The target is a STAS/SEC14 domain-containing protein from Desulfobulbales, possibly just one domain of it.

Target sequence (residues unprefixed): MDVRFDIDKEHKIITGVVSGALHRDVLLNMLAQLRIISSNNTGYNLLFDLRQTSLKSSQMHMYQVIDVLSSIVDLKEQLGDKIAHVAPDSEDRVEHALKIGALANIRGLNYEVFTDRDLAWKWLRE

Starting antibody Fv (heavy chain H:, light chain L:, each numbered sequentially): VH: EVQLVESGGGLVQPGGSLRLSCATSGFTEDLRGQSWVRQAPGKGLVWIGEVRPKSGGTNYTPSLKDQFTISRDNAKNTLYLQMNSLRAEDTAVYYCTRPDLTKKPGFFGTFKYWGQGTLVTVSS VL: DIQMTQSPSSLSASVGDRVTITCRASQDIIEFVNWYQQKPGKAPKLLIYYAHKLQSGVPSRFSGSGSGTDFTFTISSLQPEDIATYYCQQNLDNPITFGQGTKLEIK

A model of the two together, with the target as the first chain:
């Protein structure tokens, strides 16, 4: 699994591009890197691009997602108001992403799910 | 707005078969699937299974999987439940149901829309 | 399969009372619980989703709370029209499962 960050200073967006099989530990490591990046670029909105990822049910149980979301909540004061999740365009992956979005919204995050990165980018700039 | 209308219920002998229909109007896309739920007289709600409108993938309550088949005809916006080898314990009101596609976050497995139900009675 | 156990199975209360119904899941289901009302001879009606959120058009006297395995449904001031059977339902995993139901009567 690979994670790359891109910083757009004009629009104040941090993009995390993730590829490969999703694992809890790699996502937590990605969030540790995000903590550093967002401390140097405060108030930026987030785009997580997950279109090049694969998910096996045993690898990312929803209970494990709570730990990942808690890490994002801990960063809330360094981040902008919006987080976009761009999921692979399949029924199962969209449904999984919508469950994550629901959990995030309950925890006070403005978290939206897309399958079209251009629509996510537009929403982040609104 | 969204309407779900079940039909095809009635009296059937043990061991018999029956196909229920659910005509759907007022929606064009469902990423979370449409479901059948049944309720025996005086008893609780039991989810039978779902079919996804685009892919046609199905999920079932495991104990019911061999007896029931869910399918759909997208051109007619109709969901079907094929019931085989019926027994007295299959006597119930059968509902079709689906989530609300217009809300955020999405409503996976959250049943906002229900039909009126159709009664199936399995008796000699 | 995730089992949902409701308590009590029935209860009787007076108009104006606070009514509490509980639902326990056999495993951690986070906030993936819905609550339904079913009046005699009618289809179920969604009241609460994601354990806490009130469905549009549902009176504010209805509420839900909880996370993990223990969930609570509350009617803050019981009204005569609230006579019904109430169901919890988990939507974390297939198969979707419902609680056994709680029949609510007015004294």
């Amino acid at each position: 699994m690979d994670v790359r960050f891109d910083i757009d200073k004009e629009h104040k967006i941090i993009t995390g591009v993730v590829s490969g099989a999703l694992h809890r530990d790699v996502l937590l490591n990605m969030l540790a890197q995000l903590r550093i990046i967002s401390s140097n670029n405060t108030g930026y909105n987030l785009l997580f691009d997950l279109r090049q990822t694969s998910l096996k049910s045993s690898q990312m149980h929803m209970y494990q997602v709570i730990d990942v979301l808690s890490s994002i909540v801990d960063l809330k004061e360094q981040l902008g108001d919006k987080i976009a999740h761009v999921a692979p365009d399949s029924e199962d992956r969209v449904e999984h992403a919508l469950k994550i979005g629901a959990l995030a919204n309950i925890r006070g995050l403005n978290y939206e799910v897309f399958t079209d990165r251009d629509l996510a980018w537009k929403w982040l700039r609104e | 707005e969204v309407q779900l209308v079940e039909s095809g219920g009635g009296l059937v002998q043990p061991g018999g078969s029956l196909r229920l229909s659910c005509a759907t109007s007022g929606f064009t896309e469902d990423l979370r699937g449409q479901s059948w739920v049944r309720q025996a007289p005086g008893k609780g709600l039991v989810w039978i299974g779902e079919v996804r409108p685009k892919s046609g993938g199905t999920n079932y309550t495991p104990s019911l999987k061999d007896q029931f088949t869910i399918s759909r005809d997208n051109a007619k916006n109709t969901l079907y439940l094929q019931m085989n080898s019926l027994r007295a314990e299959d006597t119930a009101v059968y509902y079709c149901t689906r989530p609300d596609l217009t809300k955020k976050p999405g409503f996976f497995g959250t049943f906002k829309y229900w039909g009126q139900g159709t009664l199936v009675t399995v008796s000699s | 399969d995730i089992q949902m156990t409701q308590s009590p199975s029935s209860l009787s209360a007076s108009v104006g009372d606070r009514v509490t119904i509980t639902c326990r899941a056999s495993q951690d289901i986070i906030e993936f619980v819905n609550w339904y009302q079913q009046k005699p001879g009618k289809a179920p009606k969604l009241l609460i989703y994601y354990a806490h959120k009130l469905q549009s058009g549902v009176p504010s006297r209805f509420s839900g709370s909880g996370s993990g395995t223990d969930f609570t449904f509350t009617i803050s001031s019981l009204q005569p029209e609230d006579i019904a059977t109430y169901y919890c339902q988990q939507n974390l995993d297939n198969p979707i499962t419902f609680g056994q139901g709680t029949k609510l009567e007015i004294k």

All structures and binding effects here are model predictions, not experimental findings.

How does H:R52N/H:F108H alter the interaction with the target? H:Arg52 in CDR-H2 rests on Glu91 and forms salt bridges with Asp92 and Glu95, while H:Phe108 in CDR-H3 lies against Glu95 and Leu98.

Result: The predicted interaction is essentially unaltered, so the starting design remains the incumbent, the best so far. The pose shifts, with H:Asn52 hydrogen-bonding to Glu91 and H:His108 keeping Leu98. New packing by H:Leu31 and H:Arg32 may offset the lost salt bridges.

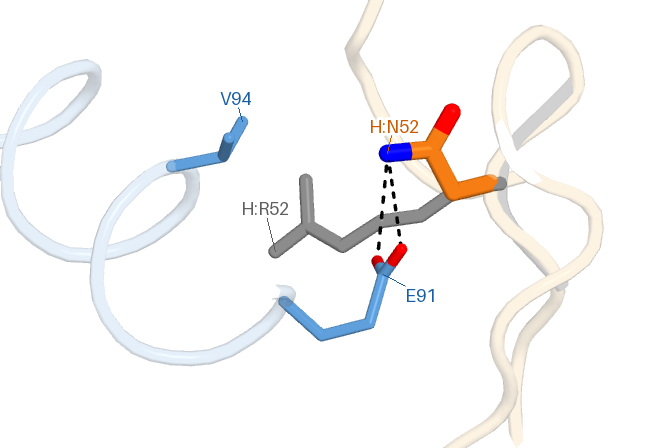
H:R52N near Glu91 and Val94, with the old binder laid onto the new pose (old side chain gray, new orange, target residues blue). Each close-up shows one of several predicted models, with close polar atoms joined by dashes; the text goes by what most predictions agree on, which may be fewer bonds.

Is H:S55A/L:D28G bad news for binding? H:Ser55 in CDR-H2 hydrogen-bonds to Glu91, and L:Asp28 in CDR-L1 sits against Tyr63.

Result: Yes, the prediction is bad news. Both smaller residues only graze their partners, and H:Arg52 loses its salt bridge to Asp92. Removing the serine hydroxyl, the aspartate side chain or both probably accounts for the decline.

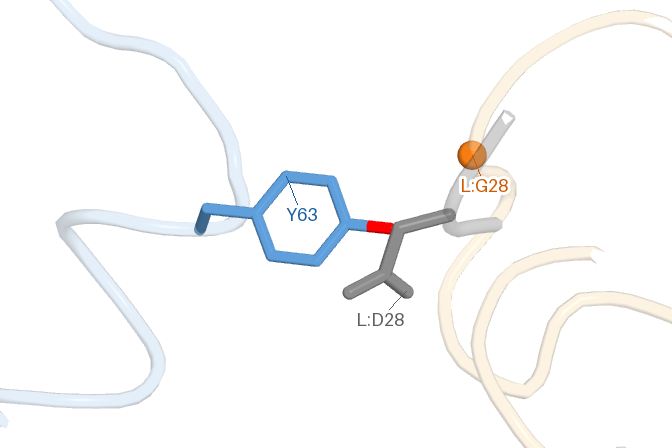
L:D28G beside Tyr63.

Could H:R52N/H:K54R give the binder a tighter hold? H:Arg52 pairs with Asp92 and Glu95, while nearby H:Lys54 only brushes Glu91.

Result: No, the predicted hold is far looser, with no reliable pose to inspect. Since the first mutant tolerates H:Asn52, its effect seems to depend on the accompanying mutation.

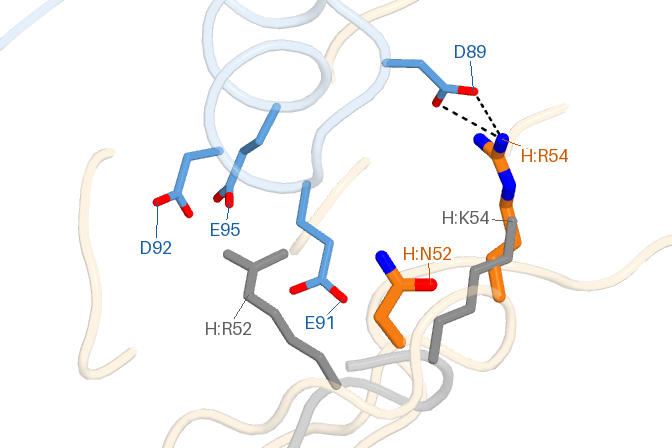
H:R52N/H:K54R with Asp89, Glu91, Asp92 and Glu95.

How does L:E31D/L:L92I alter the interaction? L:Glu31 in CDR-L1 lies on Ile106 and forms a salt bridge with Arg107. L:Leu92 in CDR-L3 contacts Met62 and makes a backbone hydrogen bond to Lys99.

Result: The predicted interaction is greatly diminished, and the binder cannot be placed with confidence. Both mutations look conservative, but aspartate may fall short of Arg107, and isoleucine's branch near the backbone may crowd the loop.

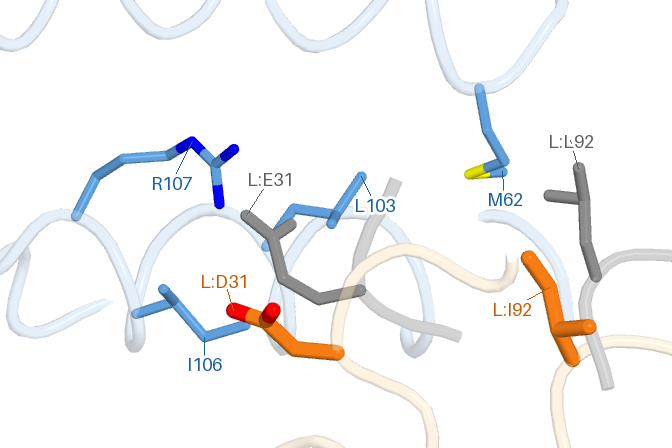
L:E31D/L:L92I with Met62, Leu103, Ile106 and Arg107.

Is L:I30V/L:E31K bad news for binding? L:Ile30 in CDR-L1 nestles against Met62, Tyr63 and Ile66, next to the L:Glu31 salt bridge with Arg107.

Result: Yes, it is very bad news for predicted binding, and no trustworthy pose emerges. Lysine would put a positive charge near Arg107, and valine offers the hydrophobic patch less surface. Either could contribute.

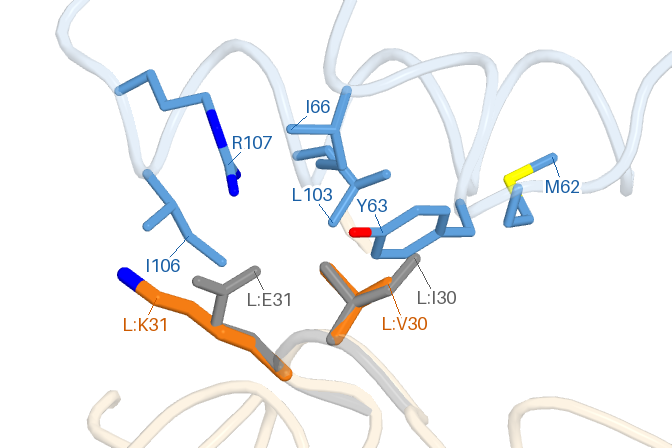
L:I30V/L:E31K laid onto the earlier pose, with Met62, Tyr63, Ile66 and Arg107.

Could H:K54R/H:K103R give a tighter hold? H:Lys54 just reaches Glu91, and H:Lys103 in CDR-H3 has no lasting target contact.

Result: Yes, a tighter hold is predicted, and this mutant becomes the incumbent. H:Arg54 forms a salt bridge with Asp89, hydrogen-bonds to its backbone, and engages Glu91 through packing and a backbone hydrogen bond. H:Arg103 skims Leu98 and the strand from Glu112 to Phe114, while L:Asp93 gains a hydrogen bond to His61. Arginine's broad guanidinium group plausibly suits the acidic loop, though neither mutation is tested alone.

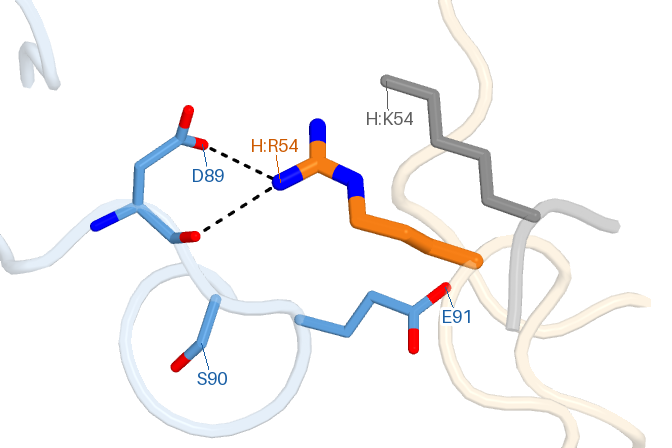
H:K54R with Asp89, Ser90 and Glu91.

How does H:F108T alter the interaction? In the incumbent, H:Phe108 lies across Glu95, Leu98 and Lys99 on a target helix.

Result: The predicted interaction is enhanced, and H:F108T is carried forward. H:Thr108 only grazes Glu95, so the contacts do not explain the gain. Perhaps a small polar residue fits more easily beside these charged side chains.

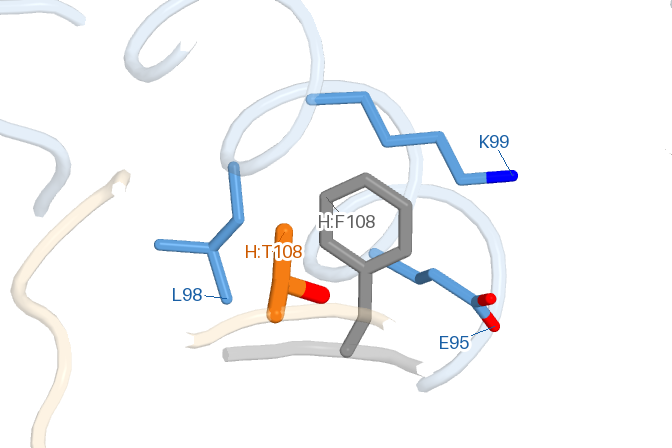
H:F108T with Glu95, Leu98 and Lys99.

Is L:Y50Q bad news for binding? L:Tyr50 in CDR-L2 rests on Ala102, farther along that helix.

Result: No, the prediction is neither good nor bad, and the incumbent stays. L:Gln50 contacts Ala102 and Ile106 and hydrogen-bonds to the Ala102 backbone, while H:Thr108 gains a hydrogen bond to Glu95. The new contacts apparently just make up for the ring.

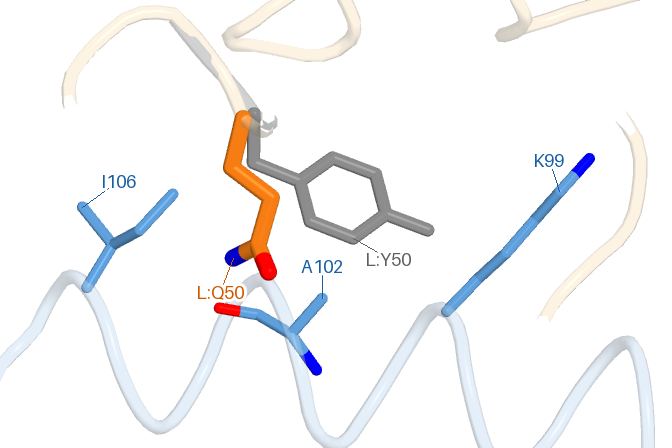
L:Y50Q with Lys99, Ala102 and Ile106.

Could H:R52Y/L:D93V give a tighter hold? H:Arg52 still meets Glu91, Asp92 and Glu95, and L:Asp93 in CDR-L3 leans on His61 and hydrogen-bonds to it.

Result: No, a far looser hold is predicted. The binder moves, putting H:Tyr52 against Val17 and Gln52 and L:Val93 against Ile7, and H:Arg54 loses contacts with Asp89 and Glu91. Giving up polar contacts on both chains may unseat it.

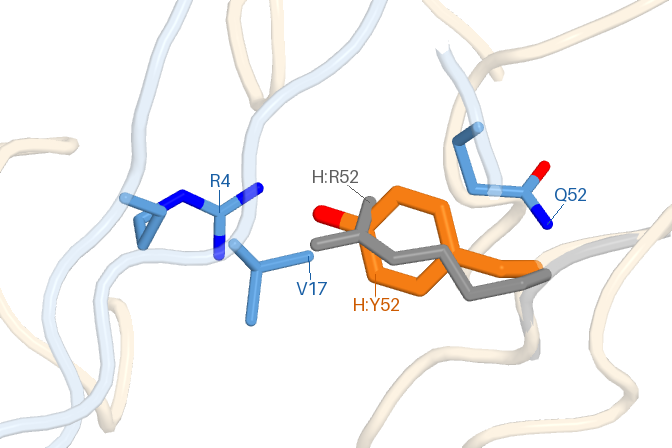
H:R52Y near Arg4, Val17 and Gln52, with the old binder laid onto the new pose.

How does H:R52Y alone alter the interaction? It replaces the same arginine, which lies on Glu91 and pairs with Asp92 and Glu95.

Result: The predicted interaction is about the same, and the incumbent stands. H:Tyr52 keeps the packing on Glu91, so the salt bridges appear dispensable here. The previous mutant's decline therefore points to L:D93V, by itself or in combination.

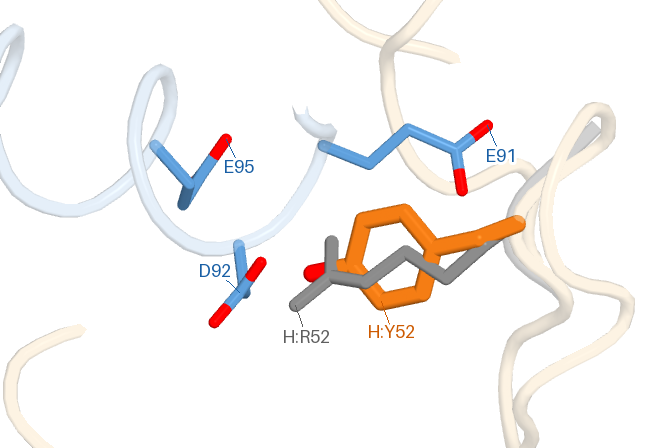
H:R52Y with Glu91, Asp92 and Glu95.

Is L:I30L/L:E31I bad news for binding? L:Ile30 covers Met62, Tyr63 and Ile66, and L:Glu31 meets Ile106 and Arg107.

Result: Yes, predicted binding suffers. L:Leu30 keeps its partners and adds Leu103, while L:Ile31 contacts Ala102, Leu103 and Ile106. The wider hydrophobic contact seemingly fails to repay the lost Arg107 salt bridge, although the leucine may share the blame.

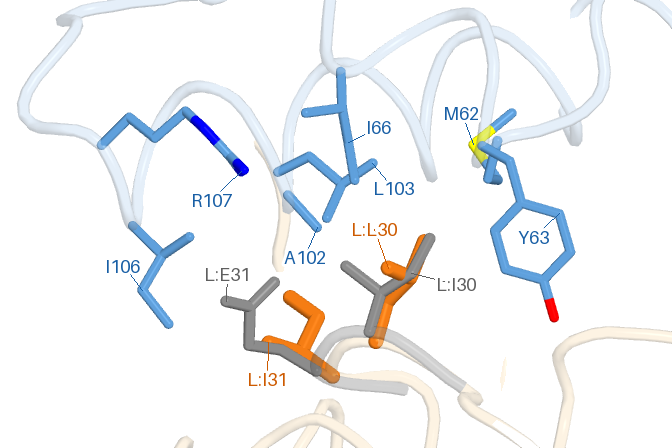
L:I30L/L:E31I with Met62, Tyr63, Ile66, Leu103, Ile106 and Arg107.

Could H:L31I/H:R52T give a tighter hold? H:Leu31 in CDR-H1 sits against Glu91 and Val94, and H:Arg52 spans Glu91, Asp92 and Glu95.

Result: No, the predicted hold is much looser. H:Ile31 only skims Val94, Leu98, Val113 and Thr115, H:Thr52 hardly reaches Glu91, and H:Arg54 loses hydrogen bonds to Asp89 and Glu91. These side chains, both branched near the backbone, may fit poorly around Glu91.

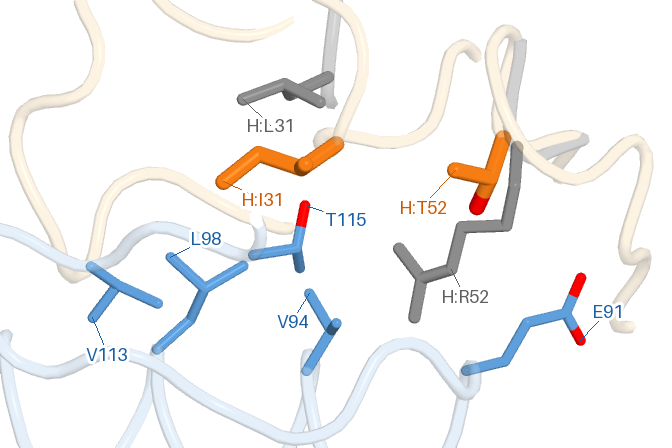
H:L31I/H:R52T near Glu91, Val94, Leu98, Val113 and Thr115, with the old binder laid onto the new pose.

How does H:D30S/H:G106S alter the interaction? Neither H:Asp30 in CDR-H1 nor H:Gly106 in CDR-H3 touches the target consistently.

Result: The modelled interaction is much as before, and the incumbent is kept. H:Ser30 brushes Glu91 and H:Ser106 forms no lasting contact, which probably explains the lack of effect.

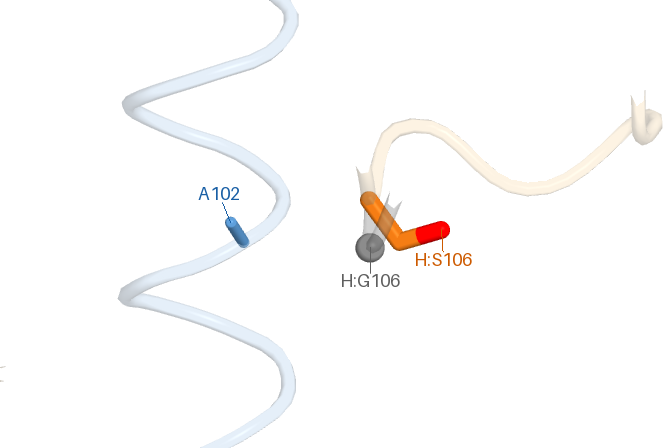
H:G106S near Ala102.

Is H:R52D/H:S55E bad news for binding? H:Arg52 pairs with Asp92 and Glu95, and H:Ser55 makes side-chain and backbone hydrogen bonds with Glu91.

Result: Yes, the prediction is very bad news, and the pose is too uncertain to read. Repulsion is the likely cause, since both new carboxylates would face an acidic patch.

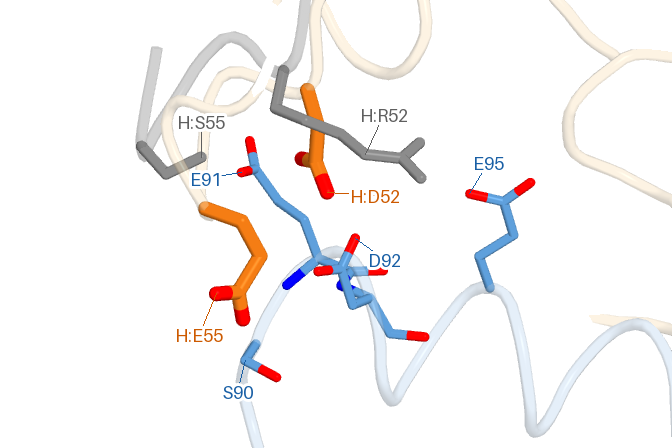
H:R52D/H:S55E laid onto the earlier pose, with Ser90, Glu91, Asp92 and Glu95.

Could H:D30N/H:K104R give a tighter hold? H:Asp30 has no regular partner, and H:Lys104 in CDR-H3 now only grazes Leu98 and Glu112.

Result: No, the predicted hold stays similar, as does the incumbent's standing. H:Asn30 remains uninvolved, while H:Arg104 lies against Glu112 and forms a salt bridge with it. Competition from water may leave that pairing worth little.

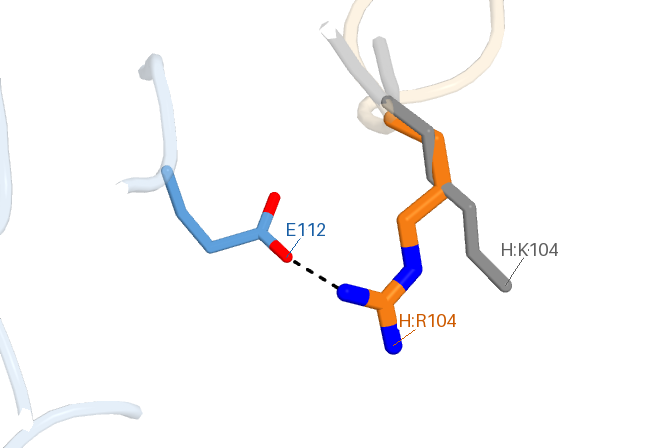
H:K104R beside Glu112.

How does H:D30E/H:S55T alter the interaction? H:Asp30 makes no steady contact, whereas H:Ser55 hydrogen-bonds to Glu91 through both side chain and backbone.

Result: The predicted interaction is diminished. H:Glu30 finds no partner, and H:Thr55 keeps the side-chain bond but loses the backbone one. H:Arg52 also loses its packing on Glu91, and L:Leu92 its packing on His61 and Met62. Threonine's extra methyl group may disturb the fit, though its effect is not isolated.

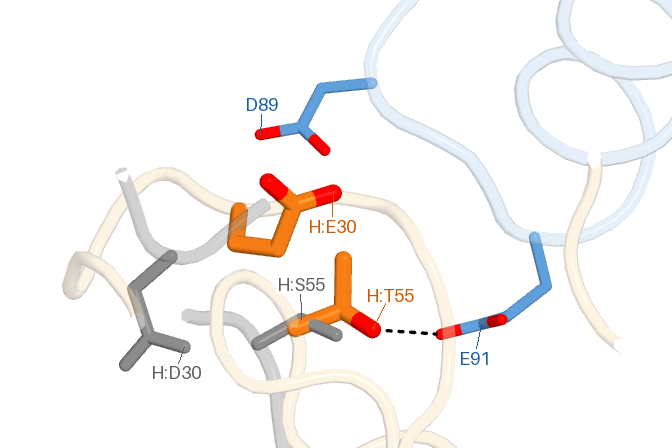
H:D30E/H:S55T near Asp89 and Glu91, with the old binder laid onto the new pose.

Is H:R52Y/H:F107G bad news for binding? H:Arg52 engages Glu91, Asp92 and Glu95, while H:Phe107 in CDR-H3 has no stable target contact.

Result: No, the prediction is good news, and this mutant becomes the incumbent. H:Tyr52 lies against Glu91 and Glu95, and H:Arg32 in CDR-H1 takes over the salt bridge with Glu95. Because H:R52Y alone is neutral, the gain seems to require H:F107G. Glycine makes no lasting contact either, so it may act by letting the loops settle differently.

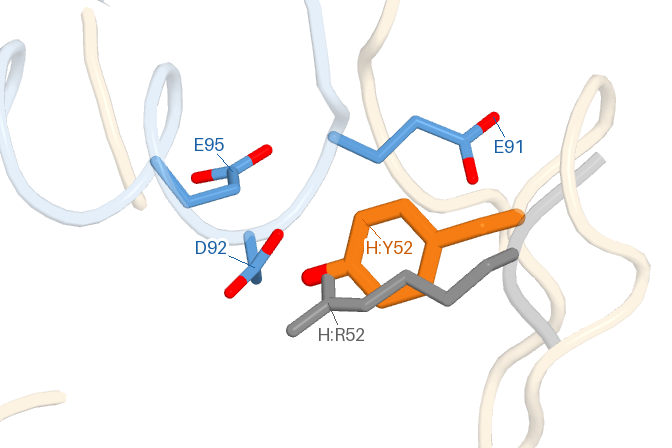
H:R52Y with Glu91, Asp92 and Glu95.

The best design overall carries H:R52Y/H:K54R/H:K103R/H:F107G/H:F108T. It is predicted to bind far better than the starting design, with a confidently modelled interface.

Final sequence: VH: EVQLVESGGGLVQPGGSLRLSCATSGFTEDLRGQSWVRQAPGKGLVWIGEVYPRSGGTNYTPSLKDQFTISRDNAKNTLYLQMNSLRAEDTAVYYCTRPDLTRKPGGTGTFKYWGQGTLVTVSS VL: DIQMTQSPSSLSASVGDRVTITCRASQDIIEFVNWYQQKPGKAPKLLIYYAHKLQSGVPSRFSGSGSGTDFTFTISSLQPEDIATYYCQQNLDNPITFGQGTKLEIK

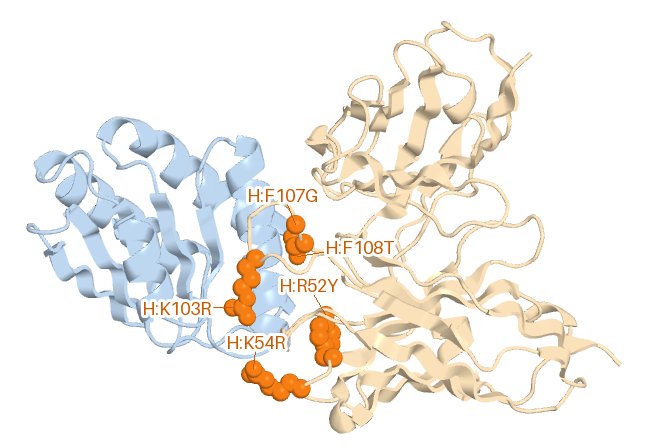
The final complex, with the target pale blue, the binder pale orange and side chains that differ from the start as orange spheres.

What does this target want from a binder? Along the acidic stretch from Asp89 to Glu95, the predictions favor arginine at H:54 for Asp89, arginine at H:32 for Glu95, and a small hydrogen-bonding serine at H:55 for Glu91. H:Leu31 and a long or aromatic side chain at H:52 supply packing around Glu91, and H:52 need not be charged. In CDR-H3 they favor small residues at H:107 and H:108, with arginine at H:103 as part of an improving pair.

On the light chain, they favor keeping hydrophobic L:Ile30, L:Phe32 and L:Leu92 around Met62, glutamate at L:31 for Arg107, and aspartate at L:93 for His61. L:50 accepts tyrosine or glutamine against Ala102.

The predictions disfavor acidic residues at H:52 and H:55, and every mutant that replaces L:Glu31 or H:Ser55 fares worse, though each also carries a second mutation. Extra contacts alone, whether hydrophobic ones near Leu103 or a salt bridge to Glu112, do not ensure better predicted binding.